Side-chain replacements in a minibinder against FliJ

The binder covers a mostly helical surface of the flagellar export protein FliJ from Parvularculaceae, where exposed hydrophobic side chains lie beside charged and polar ones. All structures and binding effects described here are computed, and none has been measured.

Target sequence: MATPTEQLKELKKIAQIRFDKERHQLTAINEEIARLDQERKALKKQIKDISSGEQASPASLMNAYAYLDALTRKAELLDAERHEAYERTQAQREKIKTALASKIRVDGMDEA

Starting binder, 77 residues: VAEAMAALEELEAEAEEEVEEGAGDPPNSVRSIRRRIKLEEVRKFKAWARRAIRSGGTSPATISSYIYSLVAFVRSP

Predicted starting complex, target first:
Amino acid sequence: MATPTEQLKELKKIAQIRFDKERHQLTAINEEIARLDQERKALKKQIKDISSGEQASPASLMNAYAYLDALTRKAELLDAERHEAYERTQAQREKIKTALASKIRVDGMDEA
Amino acid sequence: VAEAMAALEELEAEAEEEVEEGAGDPPNSVRSIRRRIKLEEVRKFKAWARRAIRSGGTSPATISSYIYSLVAFVRSP
Repeated sequence: MATPTEQLKELKKIAQIRFDKERHQLTAINEEIARLDQERKALKKQIKDISSGEQASPASLMNAYAYLDALTRKAELLDAERHEAYERTQAQREKIKTALASKIRVDGMDEA
Repeated sequence: VAEAMAALEELEAEAEEEVEEGAGDPPNSVRSIRRRIKLEEVRKFKAWARRAIRSGGTSPATISSYIYSLVAFVRSP
């Protein structure tokens, strides 16, 4: 059976671990957003490069349009995915605030 | 070929209206980019069709076939 001092030490450890876990989860989401931003930027550059080109034949014009249409649809999907990830960062920041508040309360328990 | 050109000009007008209706969107948004690309590509095709008609090197039936193929593709979901 743990003593009261040992129980408090364990409670502080648990609070710290929960706070660190929530912070690490935010970092992972931000890394996902960074990957999405890089991919989105590359797609928009590709779209711009292709759309500024000229084609001489109707087959090449249709192929260019089909490819540009596919690229813009992919860009829309990436934008939606980024938006969802951004919403997750907002939710995660609230979880971090809650975990920090709990940690502060636990850290203050032995000041009485 | 005149009927096909009319269909292409109608498609261009639709694309122009889409750009106008979406003018409130951010200019860098994908939706705004997609609308402008559609209009731009339709205009490139129209320019090709006018050159092909003027040159006489491509039959009117062949030009019409290409135009109707583009119009059908652009309007597909």

Each variant is made from the running best, initially the starting binder, and compared with it.

Binder K44, in helix 2, hydrogen bonds to the backbone of target S51 and rests against target L61. What does K44R do?

Prediction: Predicted affinity falls, and the binder has no reliable modelled placement. The bulkier tip of arginine may fit poorly where lysine meets the target backbone.

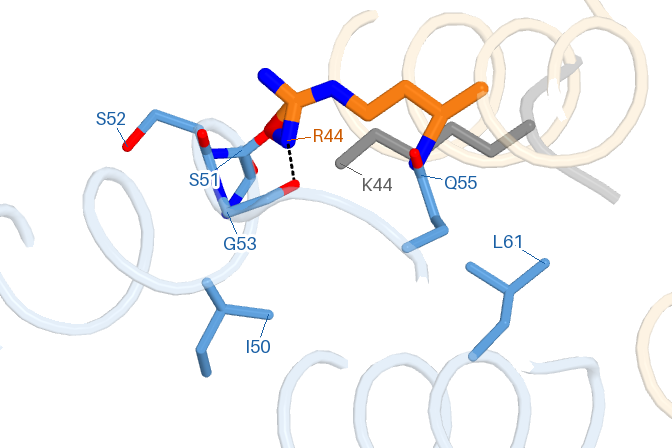
K44R near target S51, G53 and L61, with the old side chain gray, the new one orange and target residues blue. Each close-up shows one of several predicted models, with close polar atoms joined by dashes; the text goes by what most predictions agree on, which may be fewer bonds.

Binder I37, also in helix 2, sits against target I47 and L68. How does I37Y fare?

Prediction: It is predicted to destabilize the complex greatly. No dependable binding geometry emerges, perhaps because a space suited to isoleucine cannot hold a large ring with a polar hydroxyl.

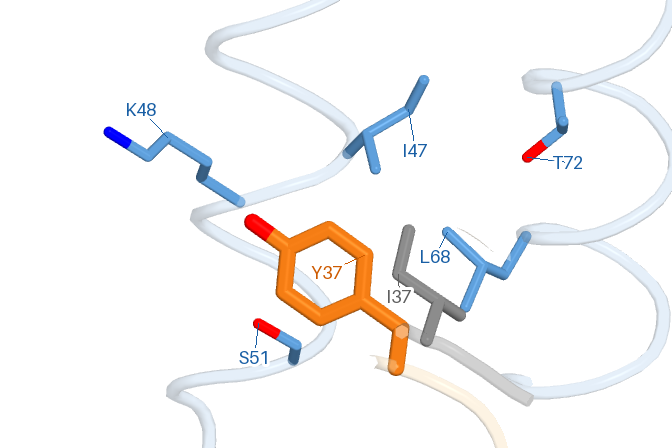
I37Y with target I47, S51 and L68.

In helix 3, binder L70 only grazes target M62. What follows from L70D?

Prediction: Predicted affinity falls sharply, leaving the bound arrangement uncertain. Placing a charge beside hydrophobic methionine probably costs aspartate its water without offering a partner.

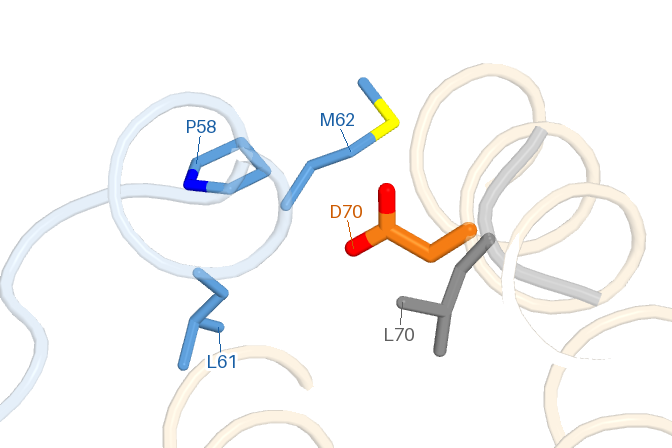
L70D with target P58, L61 and M62.

Binder K38, in helix 2, makes marginal contact with target Y65. What is the effect of K38R?

Prediction: Predicted affinity holds steady. Arginine lies against target Y65, but the contact apparently adds little, and the starting binder remains the running best.

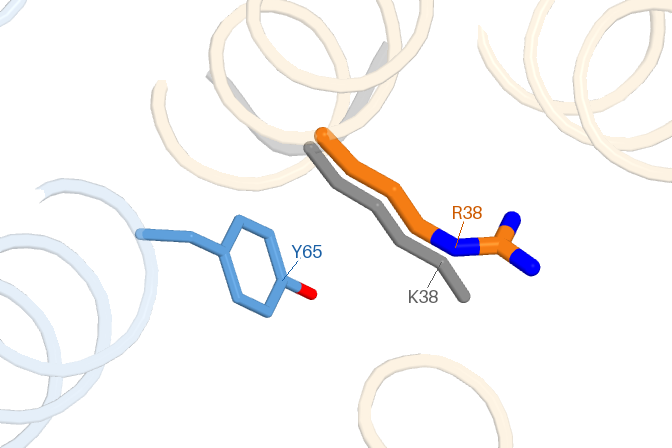
K38R beside target Y65.

What happens when binder L70, at the fringe of target M62, undergoes the replacement L70F?

Prediction: Predicted affinity rises, and this variant becomes the running best. Phenylalanine meets both M62 and Y65 of the target. Together with the aspartate result, this suggests a hydrophobic space that leucine fills incompletely.

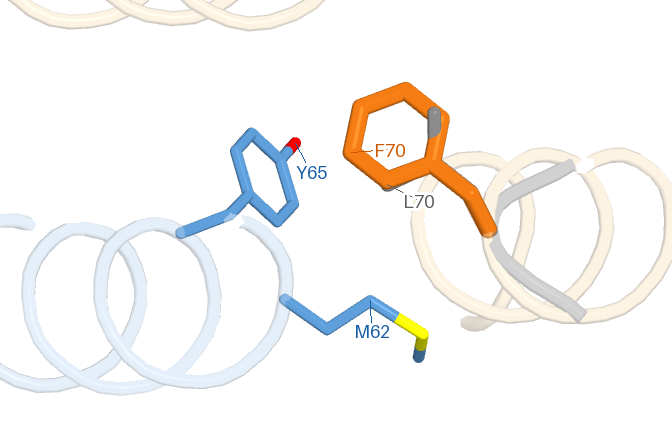
L70F with target M62 and Y65.

Binder N28, in a loop, forms a backbone hydrogen bond with target K44. Does N28D make a difference?

Prediction: The modelled complex is about as stable as before, so N28 stays. The hydrogen bond persists, as expected of a backbone interaction, while binder F70 loses contact with target Y65. A negative charge near the target lysine brings no evident net benefit.

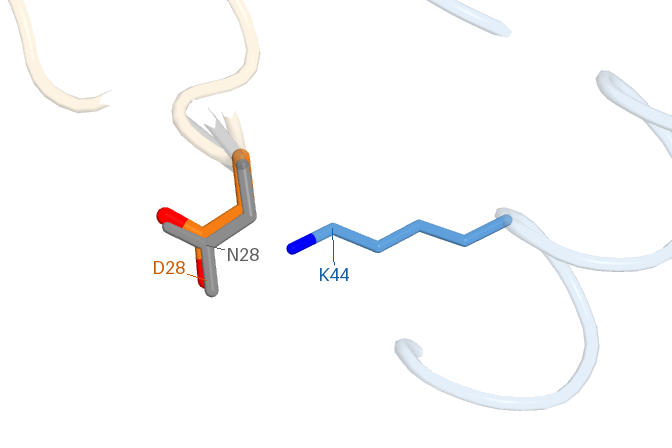
N28D beside target K44.

Binder E41, in helix 2, lies along target Y65 and L68. What comes of E41D?

Prediction: There is a large fall in predicted affinity, with no trustworthy model of the bound state. Because the charge is preserved, the likely cause is the shorter side chain, which offers less reach and less nonpolar surface.

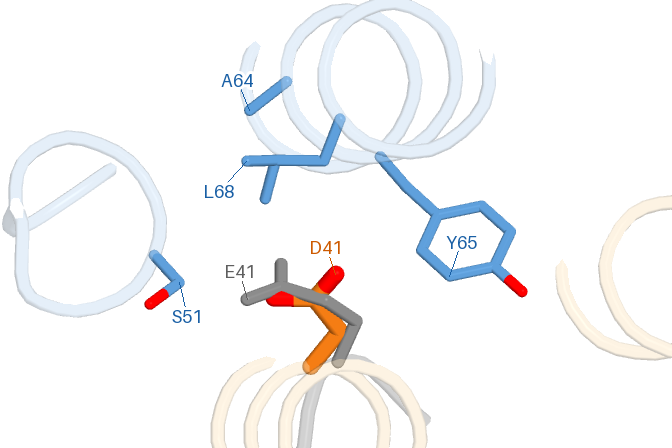
E41D with target A64, Y65 and L68.

Binder Y66, in helix 3, leans on target P58. How does Y66N compare?

Prediction: Predicted affinity is essentially unchanged, and the replacement is set aside. Asparagine still touches target P58, and binder F73 picks up target M62. A ring seems unnecessary at this position.

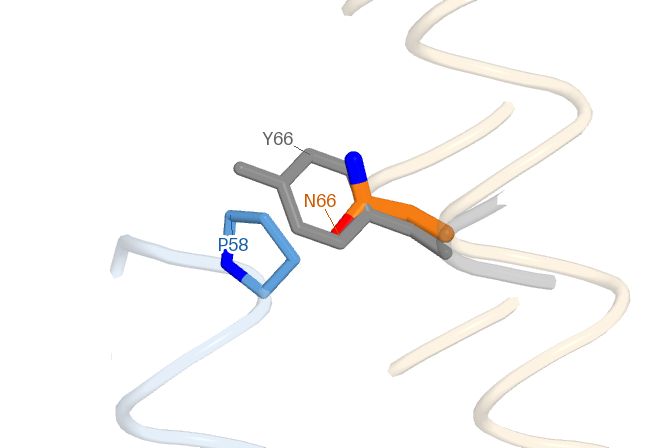
Y66N beside target P58.

Further along helix 3, binder F73 covers target Y65 and A66. What does F73L do?

Prediction: It is predicted to stabilize the complex and joins L70F in the running best. Leucine contacts target M62 and Y65, while binder Y66 gains contact with that methionine and binder S69 loses its packing there. A smaller hydrophobic side chain may fit more comfortably beside binder F70.

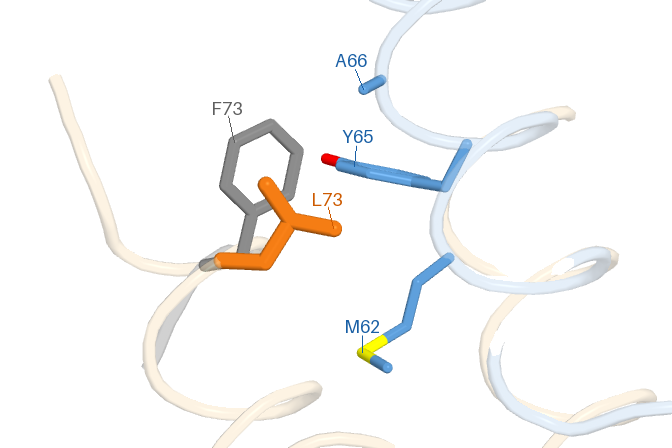
F73L with target M62, Y65 and A66.

The running best still has E41 against target Y65 and L68. What is the result of E41Y?

Prediction: Predicted affinity stays level, and E41 is retained. Tyrosine hydrogen bonds to target Q55 and touches target L61, A64, Y65 and L68. Among other shifts, binder N28 and K44 lose their hydrogen bonds to target K44 and S51, respectively, so gains and losses may cancel. Set beside E41D, this suggests that reach matters more than charge.

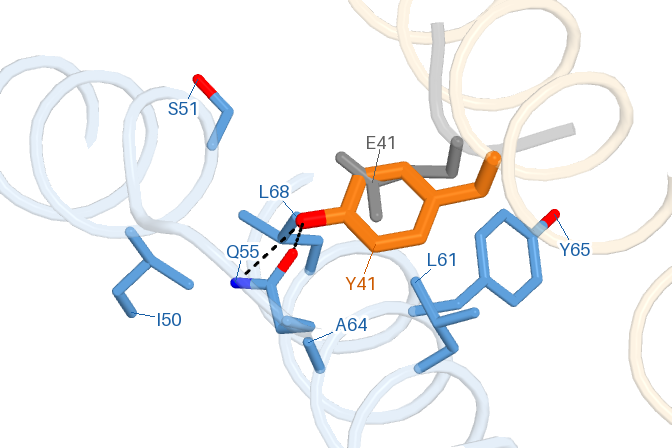
E41Y with target Q55, L61, A64, Y65 and L68.

Binder V74, in helix 3, abuts target Y65. How does the complex respond to V74A?

Prediction: Its computed stability hardly moves, and valine stays. Alanine still reaches target Y65, which binder K38 now also contacts, so the extra bulk of valine appears dispensable.

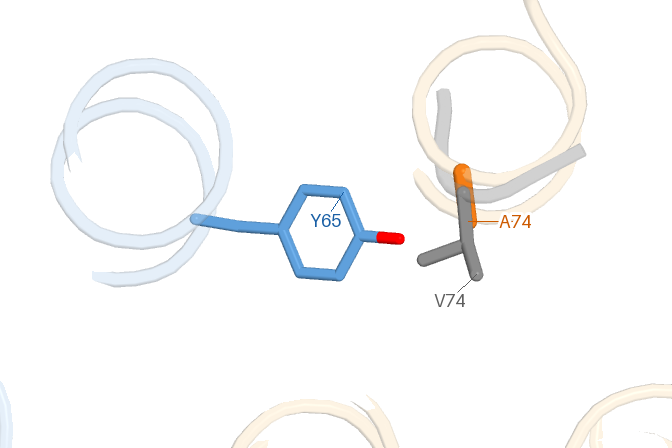
V74A beside target Y65.

Binder W48, in helix 2, lies over target P58 and L61. What follows from W48T?

Prediction: The replacement is predicted to destabilize the complex. Threonine touches the same residues but probably covers them less fully than a broad ring. Binder K44 also loses a hydrogen bond to the backbone of target G53, and gains elsewhere, including a salt bridge from binder R34 to target E76, apparently do not compensate.

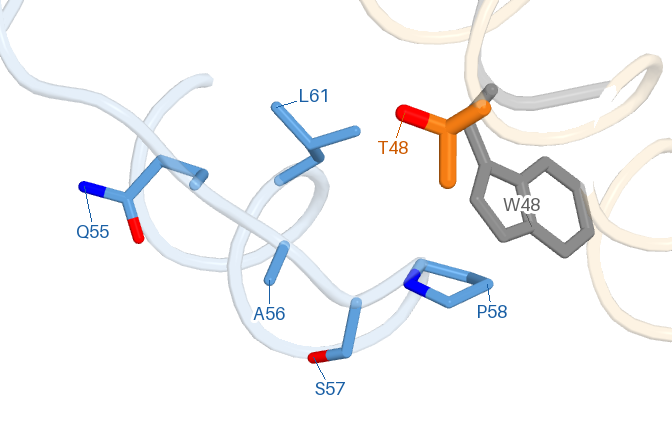
W48T with target A56, P58 and L61.

Binder L73 now nestles against target M62 and Y65. What about L73M?

Prediction: No appreciable change in affinity is predicted, and leucine is kept. Methionine has the same partners, while target M62 gains binder F45 and S69 as neighbors and loses binder Y66. Either medium-sized hydrophobic side chain seems to suit the site.

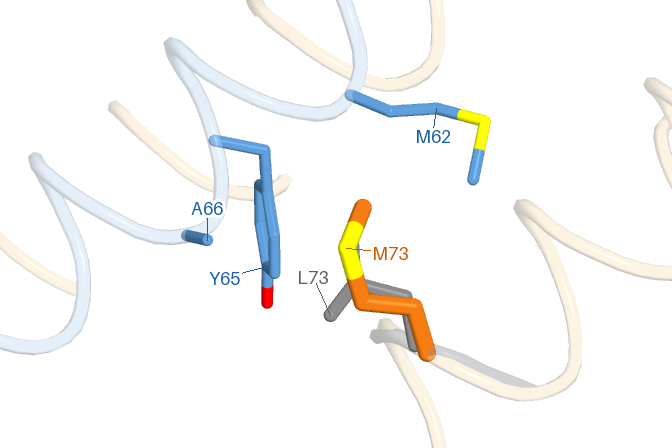
L73M with target M62, Y65 and A66.

Binder Y68, in helix 3, has no lasting contact with the target. What is the effect of Y68F?

Prediction: Predicted affinity is much the same, so the running best stands. Phenylalanine does not engage the target either, which probably explains why the hydroxyl matters so little.

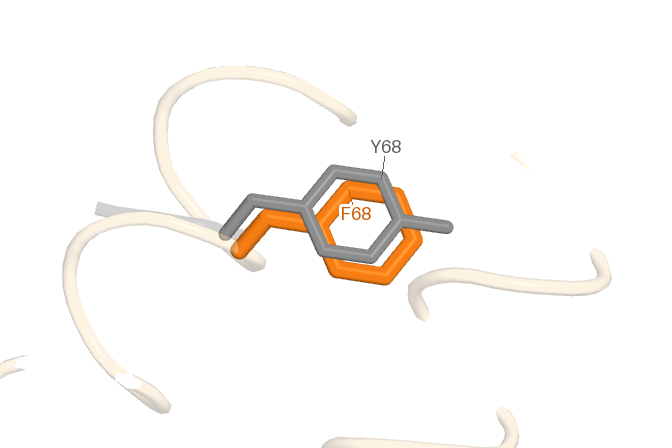
Y68F, with no target residue near enough to be drawn.

Binder W48 continues to cover target P58 and L61. How does W48Y fare?

Prediction: The replacement is predicted to be neutral and is not carried forward. Tyrosine keeps those contacts, while binder F45 and S69 reach target M62 and binder L73 reaches target A66. The contrast with threonine suggests that a large aromatic face is what counts.

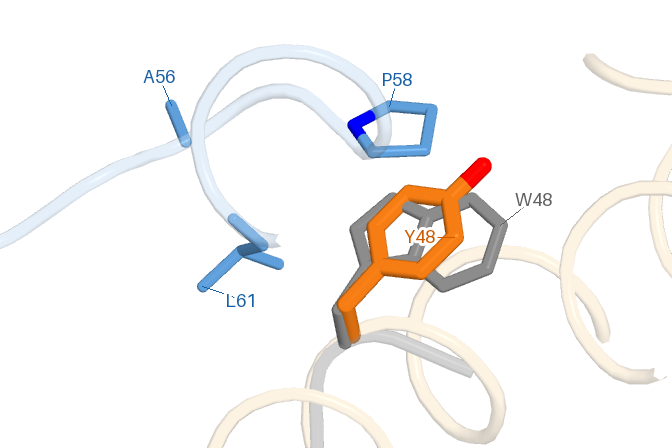
W48Y with target A56, P58 and L61.

In the running best, binder Y66 touches target P58 and M62. What does Y66D do?

Prediction: Predicted affinity remains about equal, and tyrosine stays. Aspartate keeps only target P58. Binder S69 gains target M62, and binder K44 slips off target L61. As with asparagine, the tolerance suggests a position partly open to water.

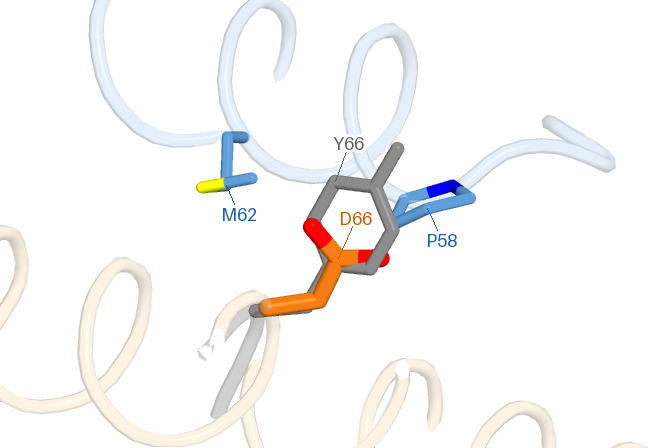
Y66D with target P58 and M62.

Binder S69, in helix 3, now only brushes target M62. What comes of S69E?

Prediction: It is predicted neither to stabilize nor to destabilize the complex, and is left out. Glutamate settles against target M62, but that added contact does not explain the flat result.

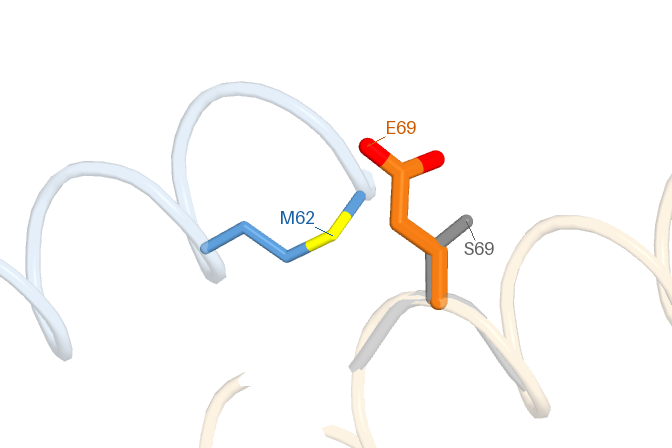
S69E beside target M62.

Binder V30, early in helix 2, rests on target A75 and E76. How does V30A compare?

Prediction: Predicted affinity rises, making this the running best. Alanine keeps those neighbors and adds a backbone hydrogen bond to target D79. Binder R31 gains contact with target E76, although binder K44 loses its bond to the backbone of target G53. The smaller side chain may let this end of the helix approach more closely.

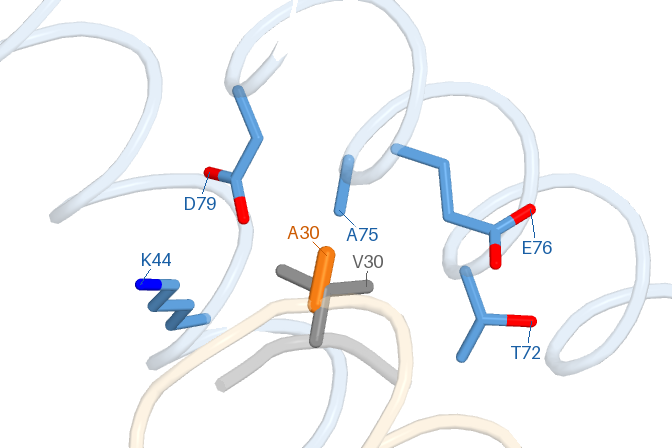
V30A with target T72, A75, E76 and D79.

The best design overall carries V30A/L70F/F73L, and its predicted affinity is far above that of the starting binder. Its interface is modelled with confidence.

Final sequence: VAEAMAALEELEAEAEEEVEEGAGDPPNSARSIRRRIKLEEVRKFKAWARRAIRSGGTSPATISSYIYSFVALVRSP

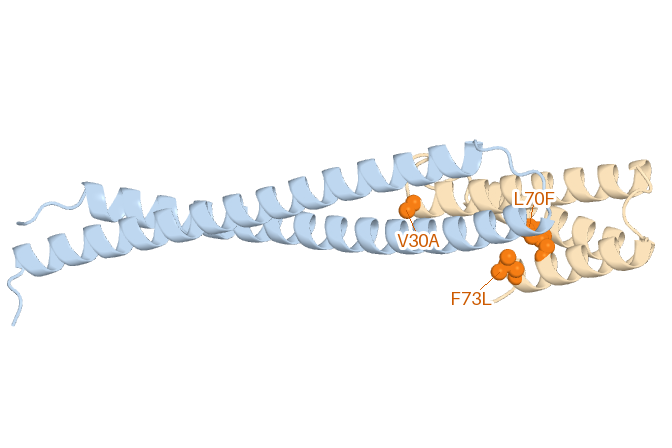
The whole final complex, with the target pale blue, the binder pale orange and the side chains of V30A/L70F/F73L as orange spheres.

The predictions favor a binder that covers target P58, L61, M62 and Y65 with well-fitted hydrophobic side chains: phenylalanine at binder position 70, leucine or methionine at 73, and tryptophan or tyrosine at 48. Along helix 2 they favor a small alanine at 30, isoleucine at 37, a side chain with the reach of glutamate or tyrosine at 41, and lysine at 44. Binder I33 and F45 also sit in the modelled interface, as does a salt bridge from binder R34 to target D69, though no variant tests these residues. Binder positions 28, 38, 66, 68, 69 and 74 tolerate the replacements tried, and extra contact alone does not ensure higher predicted affinity. The predictions argue most strongly against tyrosine at binder position 37 and aspartate at 41 or 70, and also against arginine at 44 and threonine at 48.